Nanobody variants against the CutA divalent cation tolerance homolog

The target, CutA divalent cation tolerance homolog: MVASPLLLLVRLSGRLSGGSASSRMAAEAPPAAAGLLSAAFVTCPNETVAKDIARALVERRLAACVNLLPRVTSIYRWQGAVEEDAEVLLMIKTRSSRVPALAEFVRSVHPYEVAEVISVPIQQGNPPYLRWVEEAVAPE

The starting nanobody: QLQLVESGGGLVQAGGSMRLSCAASGTLRILLMGWHRQAPGKQRELVAKIIADHTGYDDSVKGRFTISRDNTKNTVYLQMNSLKVEDTAVYYCAAIGLSGPEPVYWGQGTQVTVSS

Co-folded model of the target and the binder:
Amino acid sequence: MVASPLLLLVRLSGRLSGGSASSRMAAEAPPAAAGLLSAAFVTCPNETVAKDIARALVERRLAACVNLLPRVTSIYRWQGAVEEDAEVLLMIKTRSSRVPALAEFVRSVHPYEVAEVISVPIQQGNPPYLRWVEEAVAPE
Amino acid sequence: QLQLVESGGGLVQAGGSMRLSCAASGTLRILLMGWHRQAPGKQRELVAKIIADHTGYDDSVKGRFTISRDNTKNTVYLQMNSLKVEDTAVYYCAAIGLSGPEPVYWGQGTQVTVSS
């Protein structure tokens, strides 16, 4: 399991550095192309549902990483009244090209009739982390 | 892999009740279980689903059908009350795993016939 992108990069560097003391570094890999990655957001009724969906997204390689933001308050109009619910928000890092499949999967397993699934493009970020996200998600 | 075995179908009079069971076996962890049905000449449609502690139902069965799950046995149940002739169909158990090559795993189906 990947604990965090920073810890993953440190473990990889440690393994590689054990083989050489050379001061010459390989040319940096080009940065992941901007706009090829997205952050998707899904709202869940509680942590149990959120963890199950998050785990499935990672296991199926529809997402590289899913962060759970617990105890969000959702305020919205429903049937003529303003409602307020405690929910959990998933922040999902994935390939933009996989967002349609991710949304379909979430729709098929989400308990709500109209599951919230939206996404935004990742404009920029730490290049090694962005590359890791791209590699962790199955391409289509 | 994941195998699903339905039981409990049969003939019942309108207004009656019936309980379907579906036992899952295999090594795959299950994310969601549910029931679909297919009436003659119609497409298979979702009836009910359960994920963790949450359930969902098609509007045509709300208030009459109840899905429940026994996680210790990897078994899902569909309690069908106030049955109508329109409920006549082959009922299929369905499961979605946390992983695996198949998008959905299906049972072989069990016939439910509601007579007037």

The site includes two helical stretches of the target, T48 to R60 and F105 to V109, along with loop residues N46 and H110 to E113. Target V49, I53, A56, F105, V109 and P111 offer nonpolar surface, while D52, R55, E59, R60 and E113 carry charge.

Numbering runs sequentially along each chain and follows no antibody scheme. Every structure and outcome here comes from computation, and none from experiment. Each round is compared with the best design so far, called the parent sequence.

Problem 1. What happens when the binder takes L32->I + D53->S + I96->T?

Solution. The variant ranks worse. In the parent sequence, binder L32 and I96 rest on target V109, I96 also meets target F105, and binder D53 hydrogen-bonds to target N46. The variant cannot be placed reliably, so the loss cannot be traced to any one contact.

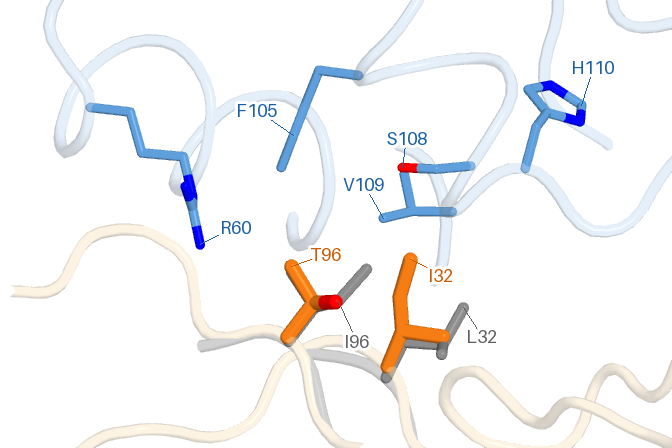
Binder I96->T and L32->I are overlaid on the parent pose near target F105 and V109, with old side chains gray, new ones orange and target residues blue. Dashes in these pictures mark polar contacts in a single prediction; the text goes by what most predictions agree on, which may be fewer bonds.

Problem 2. How does L31->I + I51->L + G97->S compare?

Solution. Predicted binding is reduced. Binder L31 originally lies against target D52, F105 and V109, and binder I51 against target I53, V109 and P111. The backbone of binder G97 hydrogen-bonds to target R60. Side-chain branching may matter here, but no dependable pose emerges to test that idea.

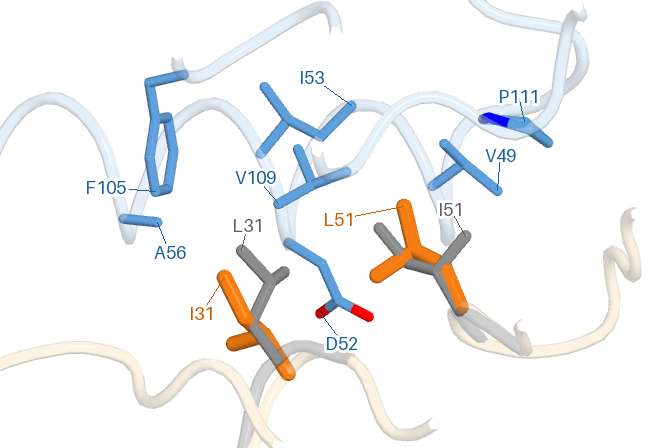
Binder I51->L and L31->I are overlaid on the parent pose among target D52, I53, F105, V109 and P111.

Problem 3. What follows from H54->Y + G100->D + E102->P?

Solution. This design is less likely to bind, by the model. Binder H54 in CDR2 contacts target P45, V49 and P111. In CDR3, G100 has no lasting partner and E102 only grazes target R60. The variant's placement is uncertain, leaving the cause open.

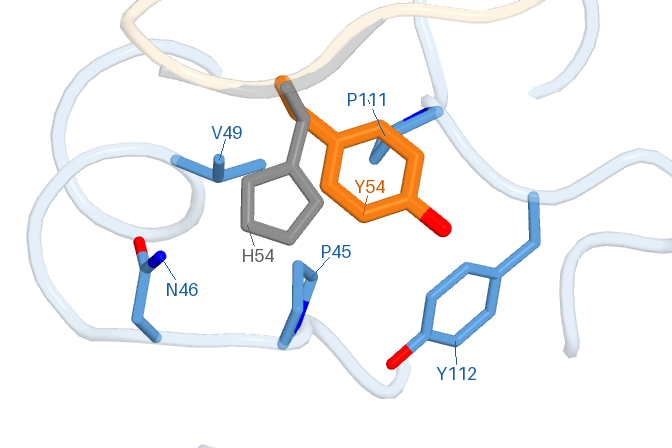
Binder H54->Y is overlaid on the parent pose beside target P45, V49 and P111.

Problem 4. What does L98->K do in CDR3?

Solution. It is predicted to impair binding. Binder L98 sits against target R55 and A56, whereas the lysine variant has no trustworthy pose. A positive charge is plausibly unwelcome beside target R55 and R60.

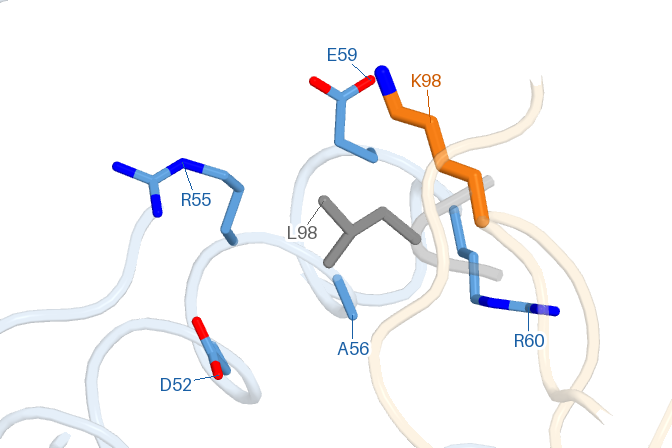
Binder L98->K is overlaid on the parent pose near target R55, A56 and R60.

Problem 5. Where does D53->Y + H54->W + S99->Y rank?

Solution. It ranks worse, so the start remains the parent sequence. Large rings replace binder D53, which bonds to target N46, binder H54, which lies by target P111, and binder S99, which skims target E59 and R60. Crowding is possible, though the new contacts cannot be assigned with confidence.

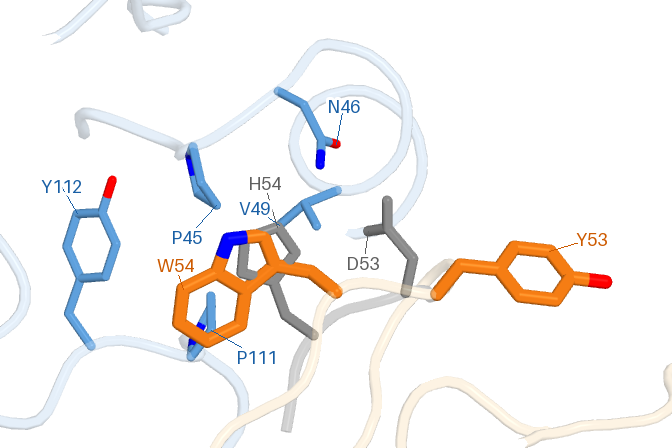
Binder H54->W and D53->Y appear with target P45, N46, V49 and P111.

Problem 6. What is the effect of L98->F?

Solution. Predicted affinity is much higher, and this variant becomes the parent sequence. Binder F98 keeps leucine's contacts with target R55 and A56, extends to target D52, and hydrogen-bonds through its backbone to target R60. Binder R29, previously near the like charge of target R55, gains a salt bridge to target E59.

Because this substitution comes alone, it earns the credit. The broad, flat ring probably covers the helix more fully than leucine does, since the small target A56 leaves room between longer side chains.

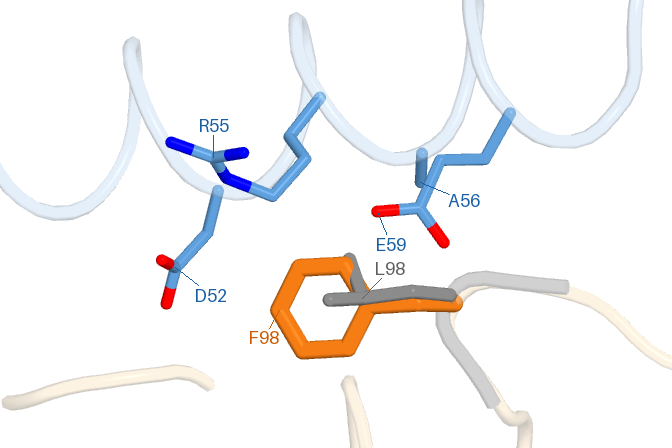
Binder L98->F appears with target D52, R55, A56 and E59.

Problem 7. How does H54->A + G97->P fare?

Solution. Predicted binding is improved, and both substitutions are carried forward. Binder A54 keeps contact with target P111 but gives up P45 and V49, while binder P97 preserves the backbone bond to target R60. Elsewhere, binder D53 gains a hydrogen bond to target T48, and binder S99 settles against target E59. Alanine may let CDR2 sit differently, or proline may steady CDR3, but this round cannot separate the two.

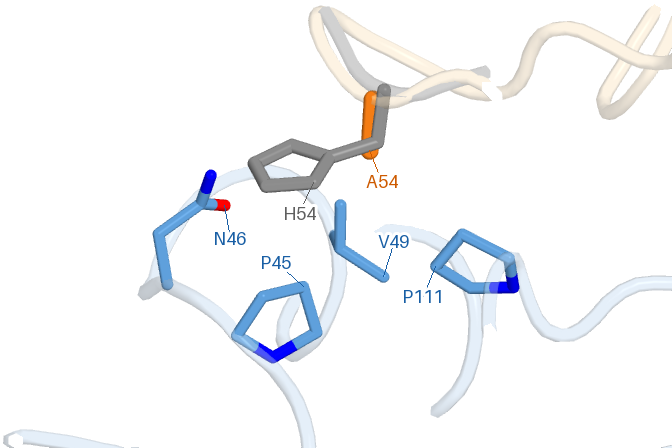
Binder H54->A is shown beside target P45, V49 and P111.

Problem 8. What should we expect from R29->Q + L31->F + K49->T?

Solution. The design ranks far worse. Glutamine removes the charge that binder R29 pairs with target E59. Phenylalanine adds bulk where binder L31 fits against target D52, F105 and V109. Threonine is much shorter than binder K49, which reaches the backbone of target H110 and touches P111. Any of these could contribute, and no reliable pose is available to distinguish them.

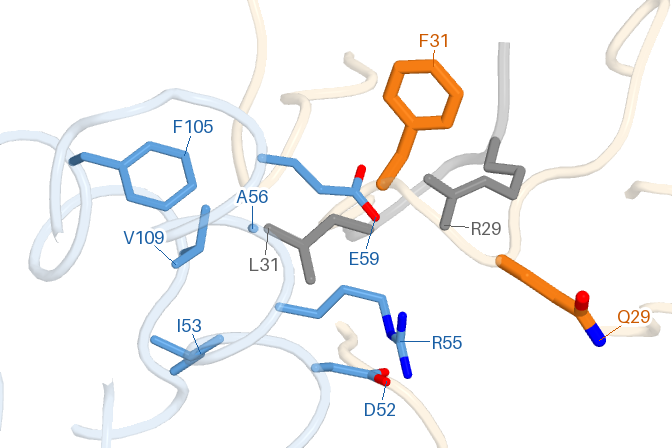
Binder L31->F and R29->Q are overlaid on the parent pose near target D52, E59, F105 and V109.

Problem 9. How does the interface respond to I51->W?

Solution. Predicted affinity is much lower. Binder I51 nestles among target I53, V109 and P111, and the tryptophan variant finds no convincing placement. Both residues are hydrophobic, so size and shape are the likelier difficulty.

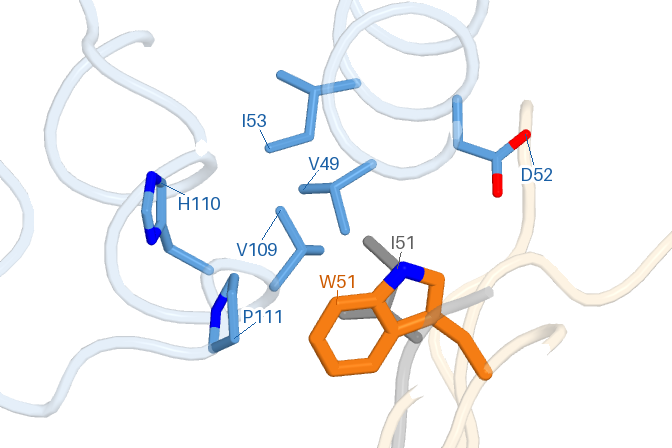
Binder I51->W is shown among target V49, I53, V109 and P111.

Problem 10. What comes of L32->A + G56->R + P97->A?

Solution. The combination ranks better and becomes the parent sequence. Where binder G56 hardly reaches target P111, R56 lies against both P111 and E113. Binder A32 still touches target V109, and binder A97 retains the backbone bond to target R60. Binder D59 is no longer close to the like charge of target E113, although packing is lost between binder K49 and target P111 and between binder S99 and target E59.

Added coverage and less repulsion near target E113 could explain the gain, but no substitution is isolated.

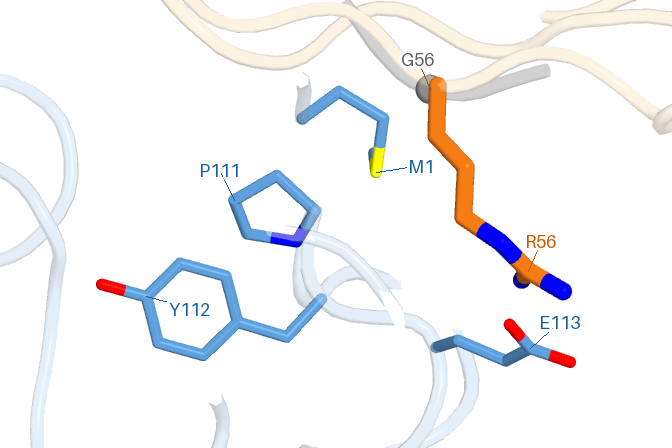
Binder G56->R appears with target P111, Y112 and E113.

Problem 11. What does D53->N do?

Solution. Predicted binding is essentially unchanged, and the parent sequence keeps D53. Binder N53 holds the hydrogen bond to target N46 but loses the one to T48. The negative charge therefore seems dispensable when a similarly shaped polar group remains.

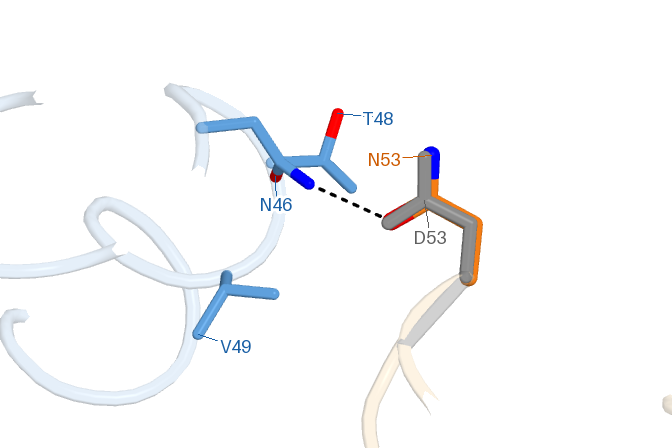
Binder D53->N is shown with target N46, T48 and V49.

Problem 12. Where does Y57->M + F98->Q leave the design?

Solution. It is less likely to bind, by the model. Binder position 57 has no stable target contact with either residue. Binder Q98 touches target A56 and hydrogen-bonds to the backbone of target D52, but loses the packing against D52 and R55 and the bond to R60. A new backbone bond from binder G100 to target R60 apparently does not make up for the missing ring.

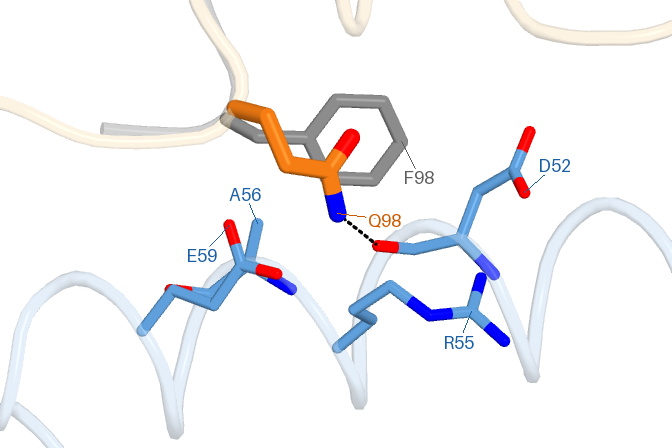
Binder F98->Q appears beside target D52, R55 and A56.

Problem 13. How does R56->L + Y57->V compare?

Solution. It ranks about the same, so the parent sequence stands. Binder L56 contacts target P111 and E113, as arginine does, and adds Y112, while binder position 57 still lacks a steady partner. Binder D59 is again near target E113. Extra packing may offset that repulsion, and arginine itself does not appear essential.

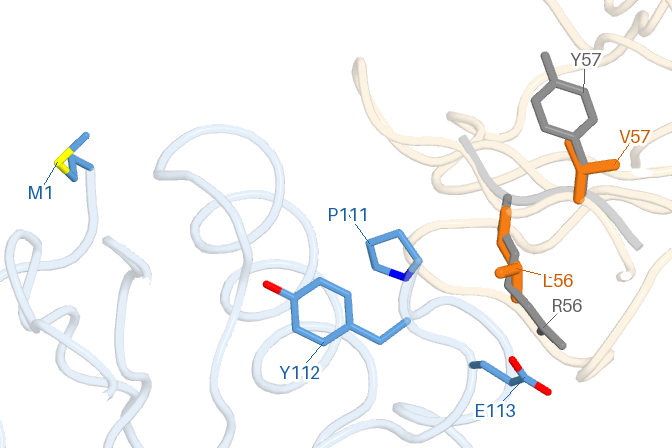
Binder R56->L and Y57->V are shown with target P111, Y112 and E113.

Problem 14. What is the result of T55->M + F98->D?

Solution. The pair is predicted to impair binding. Binder T55 only brushes target P111, and M55 makes no consistent contact. Binder D98 keeps target A56 and the backbone bond to R60, but no longer covers target D52 and R55. A short acid probably suits this surface poorly, especially near the acidic D52, although methionine may also contribute.

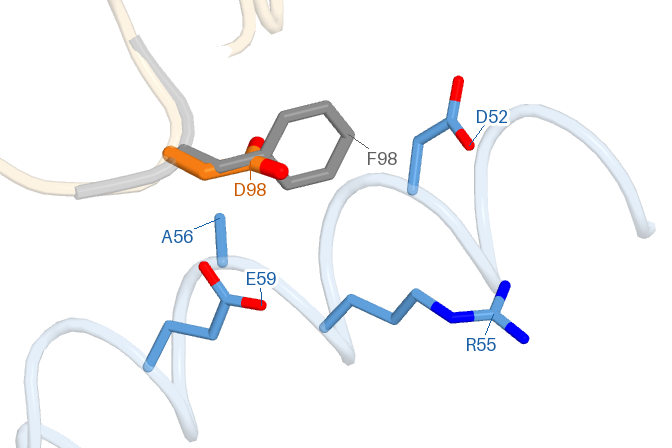
Binder F98->D appears with target D52, R55, A56 and E59.

Problem 15. What happens with D53->I?

Solution. Predicted affinity is lower. Binder D53 hydrogen-bonds to target N46 and T48, whereas the isoleucine finds no lasting partner, and neighboring binder A52 loses contact with target V49. Together with the asparagine result, this suggests that the position needs a suitably placed hydrogen-bonding group.

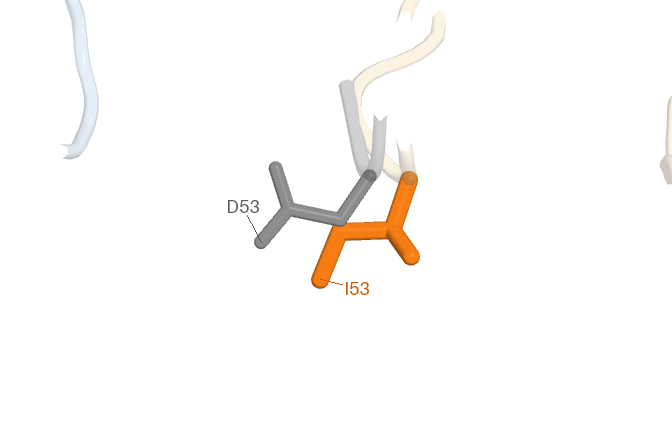
Binder D53->I is shown with the old binder overlaid on the new pose.

The best design overall comes from round 10 and ranks far better than the start, from which it differs by L32->A + H54->A + G56->R + G97->A + L98->F.

Its sequence: QLQLVESGGGLVQAGGSMRLSCAASGTLRILAMGWHRQAPGKQRELVAKIIADATRYDDSVKGRFTISRDNTKNTVYLQMNSLKVEDTAVYYCAAIAFSGPEPVYWGQGTQVTVSS

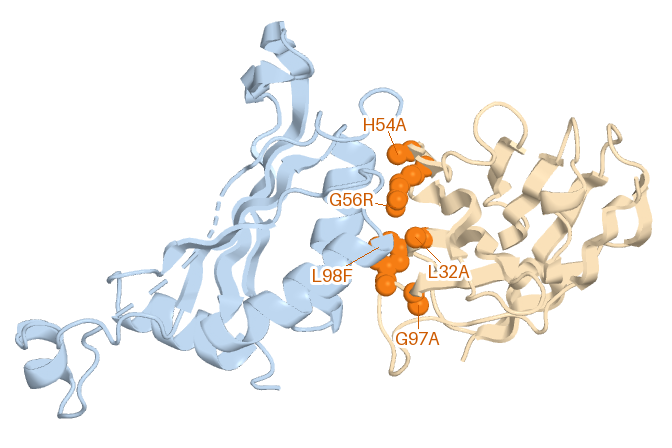
The final complex has the target in pale blue and the binder in pale orange, with side chains that differ from the start as orange spheres.

What does this target want from a binder? The predictions most clearly favor phenylalanine at binder position 98, spread over target D52, R55 and A56, with the CDR3 backbone bonding to target R60. The best design also keeps aliphatic binder L31, I51 and I96 around target V109, binder R29 paired with target E59, and binder K49 bonded to the backbone of target R107, S108 and H110. Of these retained residues, only I51 is varied alone.

At binder position 53, the predictions favor aspartate or asparagine facing target N46. Alanine at binder positions 32, 54 and 97, and arginine or leucine at 56, fit well, though all are judged only in combinations. The predictions argue against lysine, glutamine or aspartate at binder position 98, tryptophan at 51, isoleucine at 53 and, less certainly, large aromatic rings at 54.